# A Nanobody on the Surface of an S24/S26 Peptidase Domain

The target is a Peptidase S24/S26A/S26B/S26C domain-containing protein from Oscillospiraceae. The surface covered by the binder combines a helix near the start of the chain, neighbouring strands and the loops that join them. Greasy side chains lie at its centre, with charged and polar ones around them. The binder is a nanobody, a single antibody domain that makes contact through three variable loops (CDR1 to CDR3) and parts of its framework. All structures and outcomes below were computed, not measured, and experiments might disagree with them.

Target sequence: MSKATFEEIIQRDGKLIYTNKGNSMMPLIKEGRDLLVIERTNGRLKRFDVPLYKRDTGQYVLHRIMRVRKNDYVICGDNRINYEYGITDRHIIGVLTAVIRNGKELSVHSMKYKAYVYLWYLLLPLRFVLIKTRNLIRRIRKKR

Starting binder sequence: EVQLVESGGGLVQAGGSLRLSCVASGIGASLDAMAWYRQPPGNERDWVATIHNKNTLYADSVKGRFTVSRDNAKNTLYLQMNSLEPEDTATYYCWDVDRMIWGQGTLVTVSS

This is the structural model for those sequences.
């Protein structure tokens, strides 16, 4: 069966149109609502970039860089509180450059996108509280 | 084991139109995020268009001339190609974004 991986597409075309599954990048990205433009990178990524990367387990993940360290990146989803360590340049397939919603483009270079990122980051302590509260409520509702 | 089969390619004069089809078949076959790519002779495969739900996106070279659409009841993806130019000559492939699989391709030749 003829199959092409995401890394092969990005290497050849320089660009991949991607869809994210799950809710880890909410509220920015919602499954089924958004198309994502992922482009090939030519160097080290920066804080708050959103790489598409492949874990050593083979899983493809789209999350946000929270810190750039000498030998790796510290990464977290916008809708998550747990940090992932050990993701290096070798794992990086590409980087998010735009979100397409209802035919309109939200570029990662736009002021609207940058305002979202810095507001969301500056509210980090509140965001953690809200996520923990939501997770607790979900546990109570599952118990019924 | 979903399979994608393209059809509708052929020879057409510049300025003409063609409609390509891609049928998804097999157990669990359904259309979700789907794309068209094309490979010009002697060149690498290039992205053409992507459709997911009500979102469509097109390469700049085909905007306004090509339209991607789908019929979920028939598990069929379409590419309507209008105002064709010789530079559109290529083998056209459909691609299932989530499954990462290609169809066999259908050849489109646009004569001047």
């Amino acid at each position: 069966m003829s199959k092409a991986t995401f890394e092969e597409i990005i290497q050849r075309d320089g660009k991949l149109i991607y869809t994210n599954k799950g809710n880890s990048m909410m509220p920015l990205i919602k499954e089924g609502r958004d198309l994502l433009v992922i482009e090939r990178t030519n160097g080290r990524l920066k804080r708050f970039d959103v790489p598409l990367y492949k874990r050593d387990t083979g899983q493809y993940v789209l999350h946000r860089i929270m810190r750039v360290r000498k030998n790796d990146y510290v990464i977290c989803g916008d809708n998550r509180i747990n940090y992932e360590y050990g993701i290096t340049d070798r794992h990086i397939i590409g980087v998010l450059t735009a979100v397409i919603r209802n035919g309109k483009e939200l570029s990662v270079h736009s002021m609207k996108y940058k305002a979202y990122v810095y507001l969301w980051y500056l509210l980090l302590p509140l965001r953690f509280v809200l996520i923990k509260t939501r997770n607790l409520i979900r546990r109570i509702r599952k118990k019924r | 084991e979903v399979q994608l089969v393209e059809s509708g390619g052929g020879l057409v004069q510049a300025g003409g139109s063609l409609r390509l089809s891609c049928v998804a078949s097999g157990i669990g076959a359904s259309l979700d995020a789907m794309a068209w790519y094309r490979q010009p002779p002697g060149n690498e495969r290039d992205w053409v268009a992507t459709i997911h739900n009500k979102n469509t996106l097109y390469a700049d070279s085909v905007k306004g001339r090509f339209t991607v659409s789908r019929d979920n009841a028939k598990n069929t993806l379409y590419l309507q190609m209008n105002s064709l130019e010789p530079e559109d000559t290529a083998t056209y492939y459909c691609w299932d974004v989530d499954r990462m699989i290609w169809g066999q391709g259908t050849l489109v030749t646009v004569s001047s």

Residues are numbered sequentially along each chain, not by an antibody scheme. In the starting model, the binder's Trp95 (CDR3) packed against the target's Phe6, Ile9 and Leu16, while its Asp32 and Asp98 formed salt bridges with the target's Lys21. CDR2 lay over the target's Ile17, Leu35 and Ile100.

## p.Asn55Lys

Asn55 sits in CDR2 of the binder. Its side chain hydrogen-bonded to the backbone of the target's Arg33 and Asn102 and packed on Leu35. Upon p.Asn55Lys, the complex with the target was predicted to form far less readily, so the parent sequence was kept. The model no longer placed the binder with confidence, leaving no new contacts to read. Lysine is longer and positively charged, probably a poor substitute for a compact amide beside Arg33.

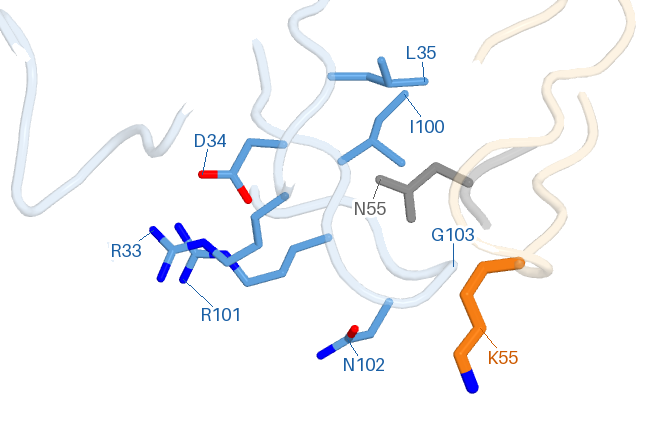
Binder mutation p.Asn55Lys near target residues Arg33, Leu35 and Asn102, with the old side chain gray, the new one orange and the target's residues blue. The close-ups each come from a single predicted structure, whose polar contacts are dashed; the text goes by what most predictions agree on, which may be fewer bonds.

## p.Met100Gln

Met100, in CDR3, packed on the target's Lys3, Thr5, Phe6 and Tyr60, and its backbone hydrogen-bonded to that of Ala4. The interface with the target after p.Met100Gln was predicted to be plausibly more stable, and the variant became the new parent sequence. Gln100 kept the backbone pairing with Ala4 and the packing on Lys3, Thr5 and Phe6, but lost Tyr60. Its side chain also gained a hydrogen bond to the backbone of Phe6, which may explain the gain.

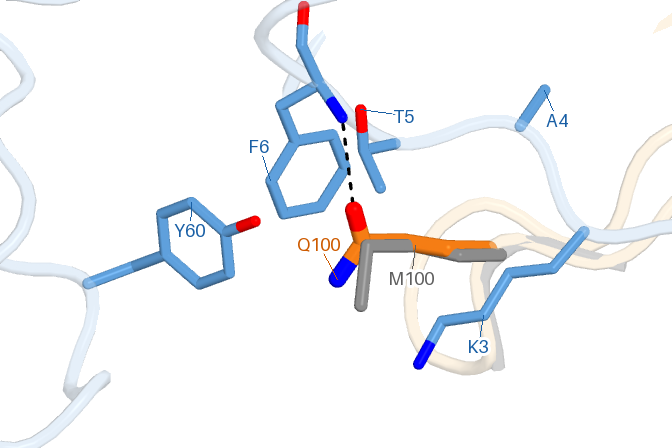
Binder mutation p.Met100Gln near target residues Lys3, Ala4, Thr5, Phe6 and Tyr60.

## p.Ala33Gly

Ala33 lies in CDR1, where its small side chain only grazed the target's Thr19. In silico, p.Ala33Gly should lower affinity for the target by a wide margin, and the parent sequence stood. No dependable arrangement of the complex emerged. So slight a contact does not account for so large a loss; glycine's extra flexibility may have unsettled the loop.

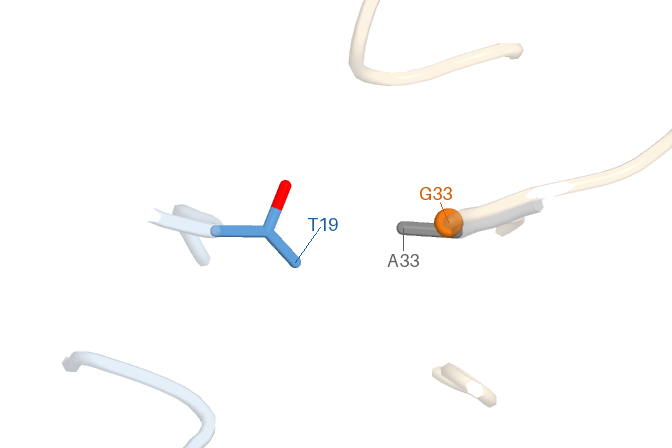
Binder mutation p.Ala33Gly near target residue Thr19.

## p.His52Gly

His52, in CDR2, packed on the target's Thr19, Gly32 and Leu35. After p.His52Gly, the binder was predicted to hold on to the target more tightly than the parent sequence did, and this variant took its place. Gly52 itself kept only a trace of contact with Leu35, and the binder's Asn53 lost its hydrogen bond to the backbone of Gly32. In exchange, Asn55 reached Ile100 and Arg101, and the binder's Ile101 met Met1. Removing the bulky ring possibly let the neighbouring loop settle more closely.

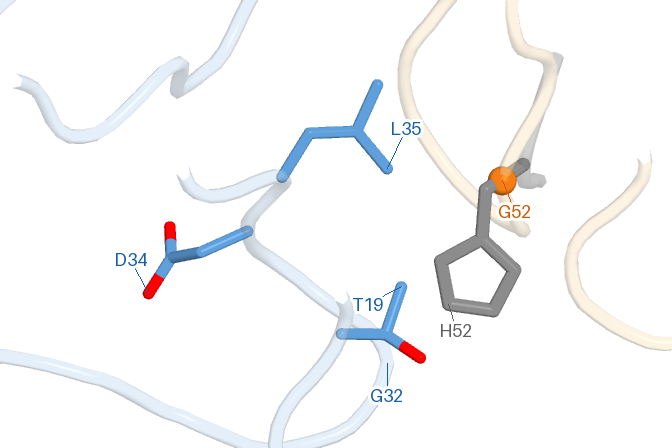
Binder mutation p.His52Gly near target residues Thr19, Gly32, Asp34 and Leu35.

## p.Leu57Phe

Leu57, at the end of CDR2, packed between the target's Ile17 and Ile100. Upon p.Leu57Phe, the complex with the target was predicted to form much less readily, and the parent sequence was retained. The binder's position became uncertain in the model. Phenylalanine is also greasy, so the likelier problem is its larger, rigid ring.

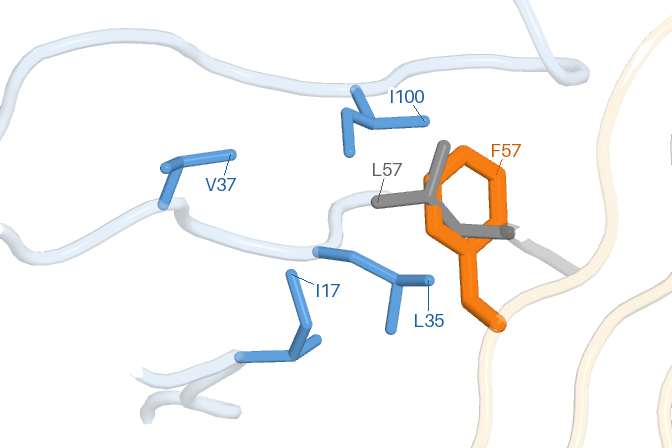
Binder mutation p.Leu57Phe near target residues Ile17, Leu35, Val37 and Ile100.

## p.Ile101Leu

Ile101, in CDR3, packed on the target's Met1. The interface with the target after p.Ile101Leu was predicted to be plausibly as stable as before, and the parent sequence was left unchanged. Leu101 packed on Lys3 instead of Met1. One modest greasy contact seems to have replaced another.

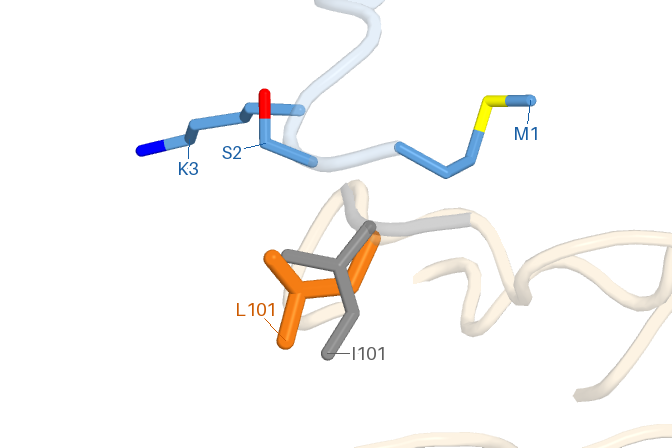
Binder mutation p.Ile101Leu near target residues Met1, Ser2 and Lys3.

## p.Leu57Trp

This mutation returned to Leu57 and its packing on the target's Ile17 and Ile100. In silico, p.Leu57Trp should lower affinity for the target severely, so the parent sequence remained. Again the model gave no trustworthy placement. Tryptophan is bulkier still than phenylalanine, and its size is the probable obstacle.

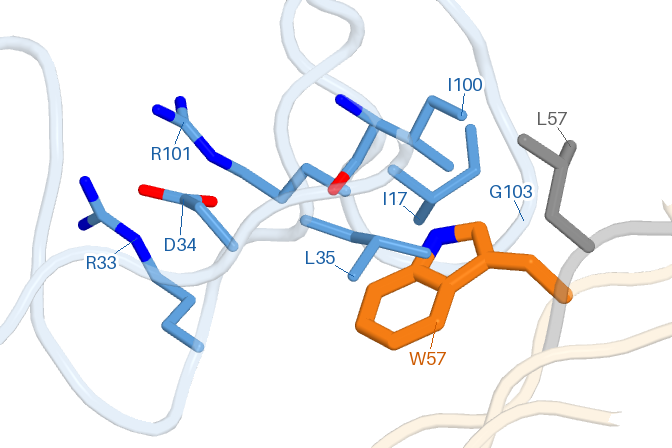
Binder mutation p.Leu57Trp near target residues Ile17, Leu35, Ile100 and Arg101.

## p.Asn55Ile

In the current parent sequence, the side chain of Asn55 hydrogen-bonded to the backbone of the target's Arg33, Asn102 and Gly103, and packed on Leu35, Ile100 and Arg101. After p.Asn55Ile, the binder was predicted to hold on to the target far more loosely than the parent sequence did, and it was not carried forward. No confident set of contacts remained. The side chain of isoleucine cannot hydrogen-bond, which probably left those backbone groups unsatisfied.

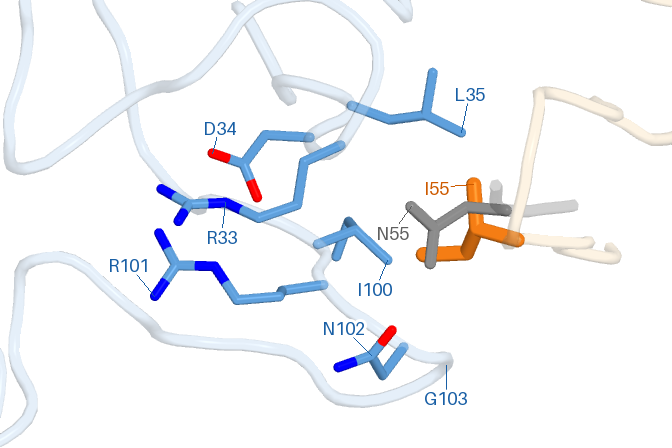
Binder mutation p.Asn55Ile near target residues Arg33, Leu35, Asn102 and Gly103.

## p.Gly52Ser

Gly52 made only a marginal contact with the target's Leu35. Upon p.Gly52Ser, the complex with the target was predicted to form less readily, and the parent sequence kept glycine. Ser52 touched Leu35 just as faintly, while the binder's Val97, in CDR3, lost its packing on Phe6. The contacts offer only a partial explanation, though even a small side chain may crowd this spot.

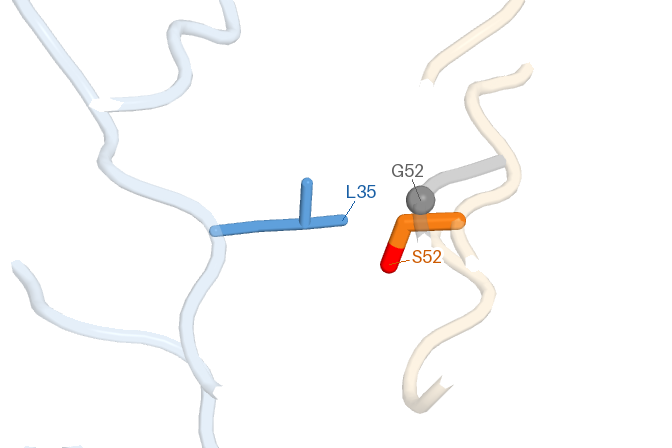
Binder mutation p.Gly52Ser near target residue Leu35.

## p.Gln100Leu

Gln100 packed on the target's Lys3, Thr5 and Phe6, with its backbone bonded to that of Ala4 and its side chain to the backbone of Phe6. The interface with the target after p.Gln100Leu was predicted to be plausibly far less stable, and the parent sequence was kept. The modelled pose could not be relied on. Leucine cannot make the side-chain hydrogen bond, but neither could the original methionine, so that loss is probably only part of the answer.

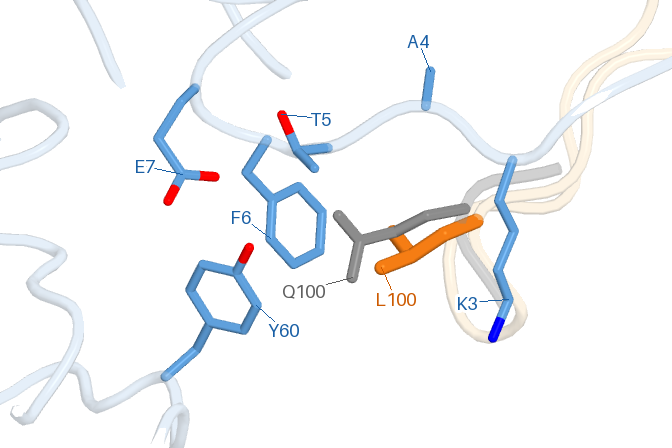
Binder mutation p.Gln100Leu near target residues Lys3, Ala4, Thr5 and Phe6.

## p.Lys54Ile

Lys54, in CDR2, packed on the target's Arg33. In silico, p.Lys54Ile should lower affinity for the target markedly, and the parent sequence was unchanged. The variant had no well-defined pose. The single contact with Arg33, a residue of like charge, does not explain the size of the effect; a greasy side chain may simply suit this polar edge badly.

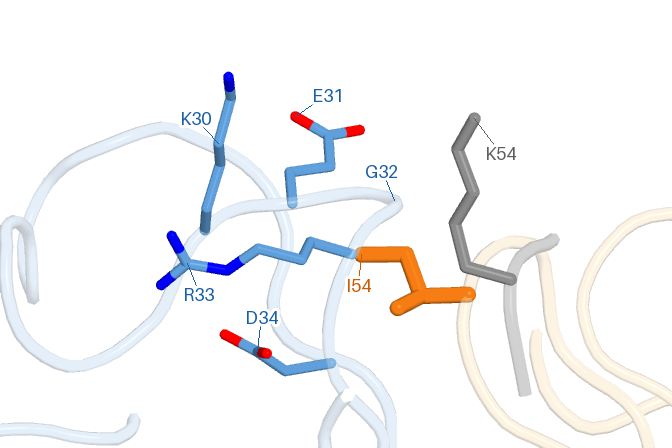
Binder mutation p.Lys54Ile, laid onto the earlier design's pose, near target residues Gly32, Arg33 and Asp34.

## p.Leu57Lys

Leu57 still packed on the target's Ile17 and Ile100. After p.Leu57Lys, the binder was predicted to hold on to the target much more loosely than the parent sequence did, and leucine stayed. The model could not settle on a binding arrangement. A positive charge is likely to be costly between two greasy isoleucines.

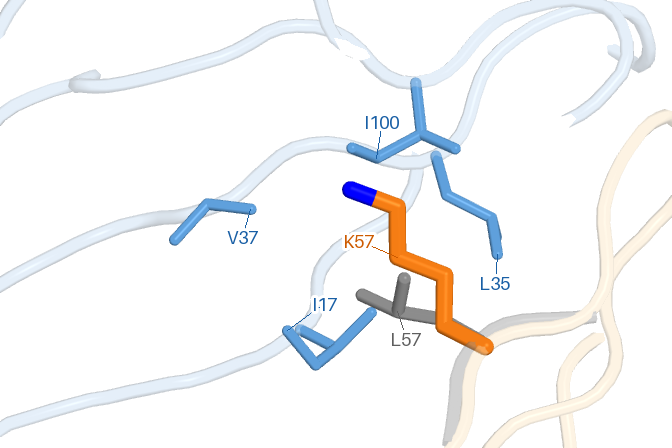
Binder mutation p.Leu57Lys, laid onto the earlier design's pose, near target residues Ile17, Leu35, Val37 and Ile100.

## p.Ile101Met

Ile101 again started from its packing on the target's Met1. Upon p.Ile101Met, the complex with the target was predicted to form as readily as before, and the parent sequence was kept. Met101 also packed on Met1, presumably because it is similarly greasy.

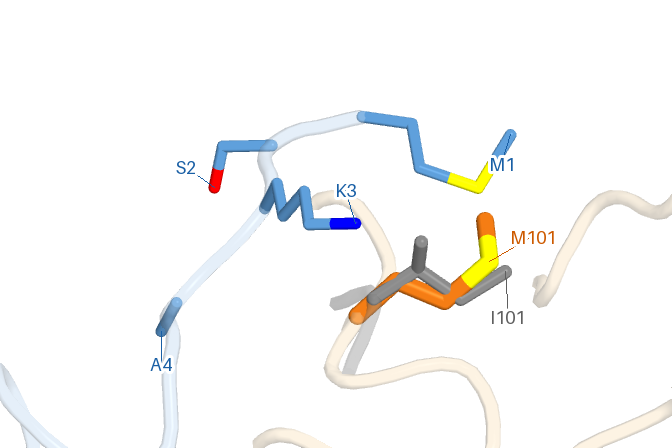
Binder mutation p.Ile101Met near target residues Met1, Ser2 and Lys3.

## p.Asn55Tyr

Asn55 retained its hydrogen bonds to the backbone of the target's Arg33, Asn102 and Gly103, along with its packing on Leu35, Ile100 and Arg101. The interface with the target after p.Asn55Tyr was predicted to be plausibly far less stable, and the parent sequence persisted. No reliable contacts could be assigned. Tyrosine has a polar hydroxyl, but its ring is probably too large for the space asparagine filled.

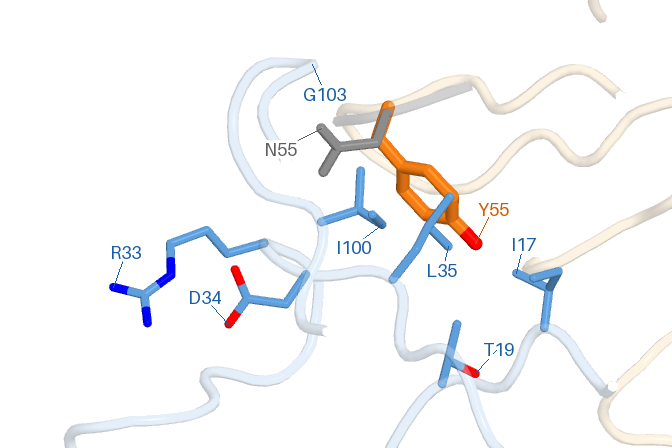
Binder mutation p.Asn55Tyr, laid onto the earlier design's pose, near target residues Arg33, Leu35, Ile100 and Gly103.

## p.Gln100Asp

Gln100 still packed on the target's Lys3, Thr5 and Phe6, and bonded to the backbone of Ala4 and Phe6. In silico, p.Gln100Asp should lower affinity for the target greatly, so glutamine was retained. The binder's placement was again uncertain. Aspartate is shorter as well as charged, and may not reach the backbone of Phe6 as glutamine did.

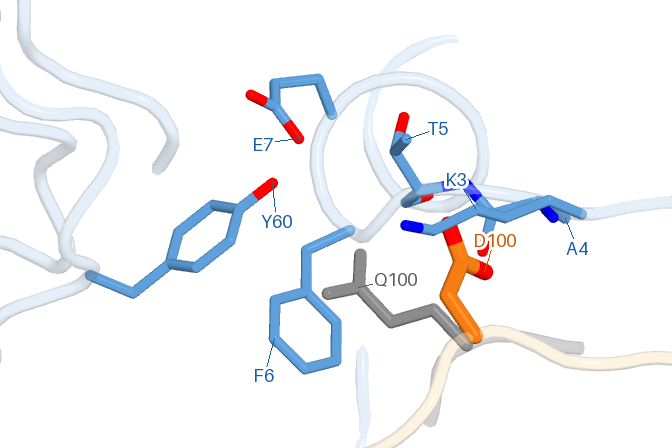
Binder mutation p.Gln100Asp, laid onto the earlier design's pose, near target residues Lys3, Ala4, Thr5 and Phe6.

## p.Ile101Tyr

The last variant replaced Ile101, which packed on the target's Met1. After p.Ile101Tyr, the binder was predicted to hold on to the target about as tightly as the parent sequence did, and isoleucine was kept. Tyr101 packed on Met1 and Lys3, and the binder's Leu4 gained Met1. Meanwhile, Val97 lost Phe6 and Trp102 lost its packing on Ser2. These gains and losses may have roughly cancelled.

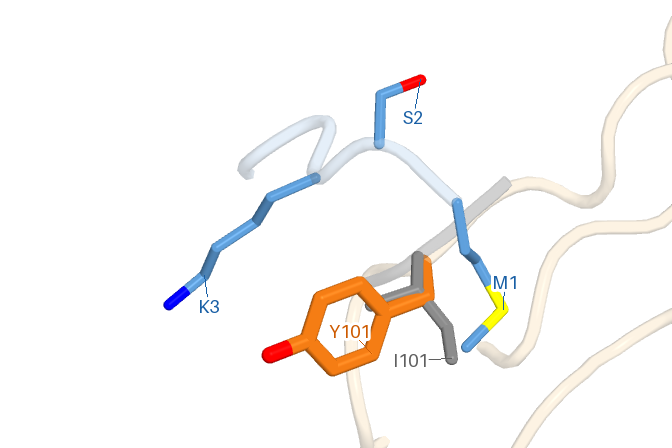
Binder mutation p.Ile101Tyr near target residues Met1, Ser2 and Lys3.

## The Final Design

The best design overall carried p.Met100Gln and p.His52Gly. It was predicted to bind far better than the starting binder, with moderate confidence in the modelled interface.

Final binder sequence: EVQLVESGGGLVQAGGSLRLSCVASGIGASLDAMAWYRQPPGNERDWVATIGNKNTLYADSVKGRFTVSRDNAKNTLYLQMNSLEPEDTATYYCWDVDRQIWGQGTLVTVSS

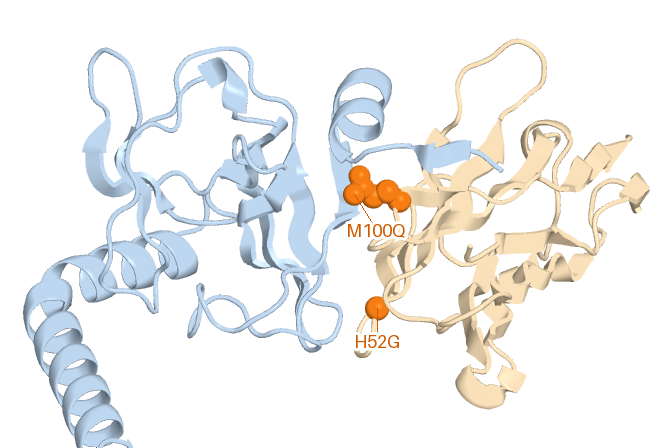
The whole final complex, with the target pale blue, the binder pale orange and the side chains that differ from the start shown as orange spheres.

## What This Target Wants from a Binder

The predictions favor a close fit in CDR2. Position 55 calls for a compact amide that can bond to the backbone around the target's Arg33 and Asn102; lysine, isoleucine and tyrosine all fared far worse. Position 57 needs a mid-sized greasy side chain between Ile17 and Ile100, without aromatic bulk or charge. Position 52 favors glycine over histidine or serine. Lysine is preferred to isoleucine at 54, and alanine to glycine in CDR1 at 33, though the contacts explain neither clearly.

In CDR3, position 100 favors glutamine, which is long enough and polar enough to bond to the backbone of Phe6. Methionine was workable, while leucine and aspartate were predicted to be much poorer. Position 101, near Met1 and Lys3, is tolerant: isoleucine, leucine, methionine and tyrosine came out alike, so it offers little to gain from such swaps.

Trp95 against the target's greasy centre, and Asp32 and Asp98 facing Lys21, appear in both the first and final models. They look like anchors worth keeping, but no variant changed them, so their importance remains an inference.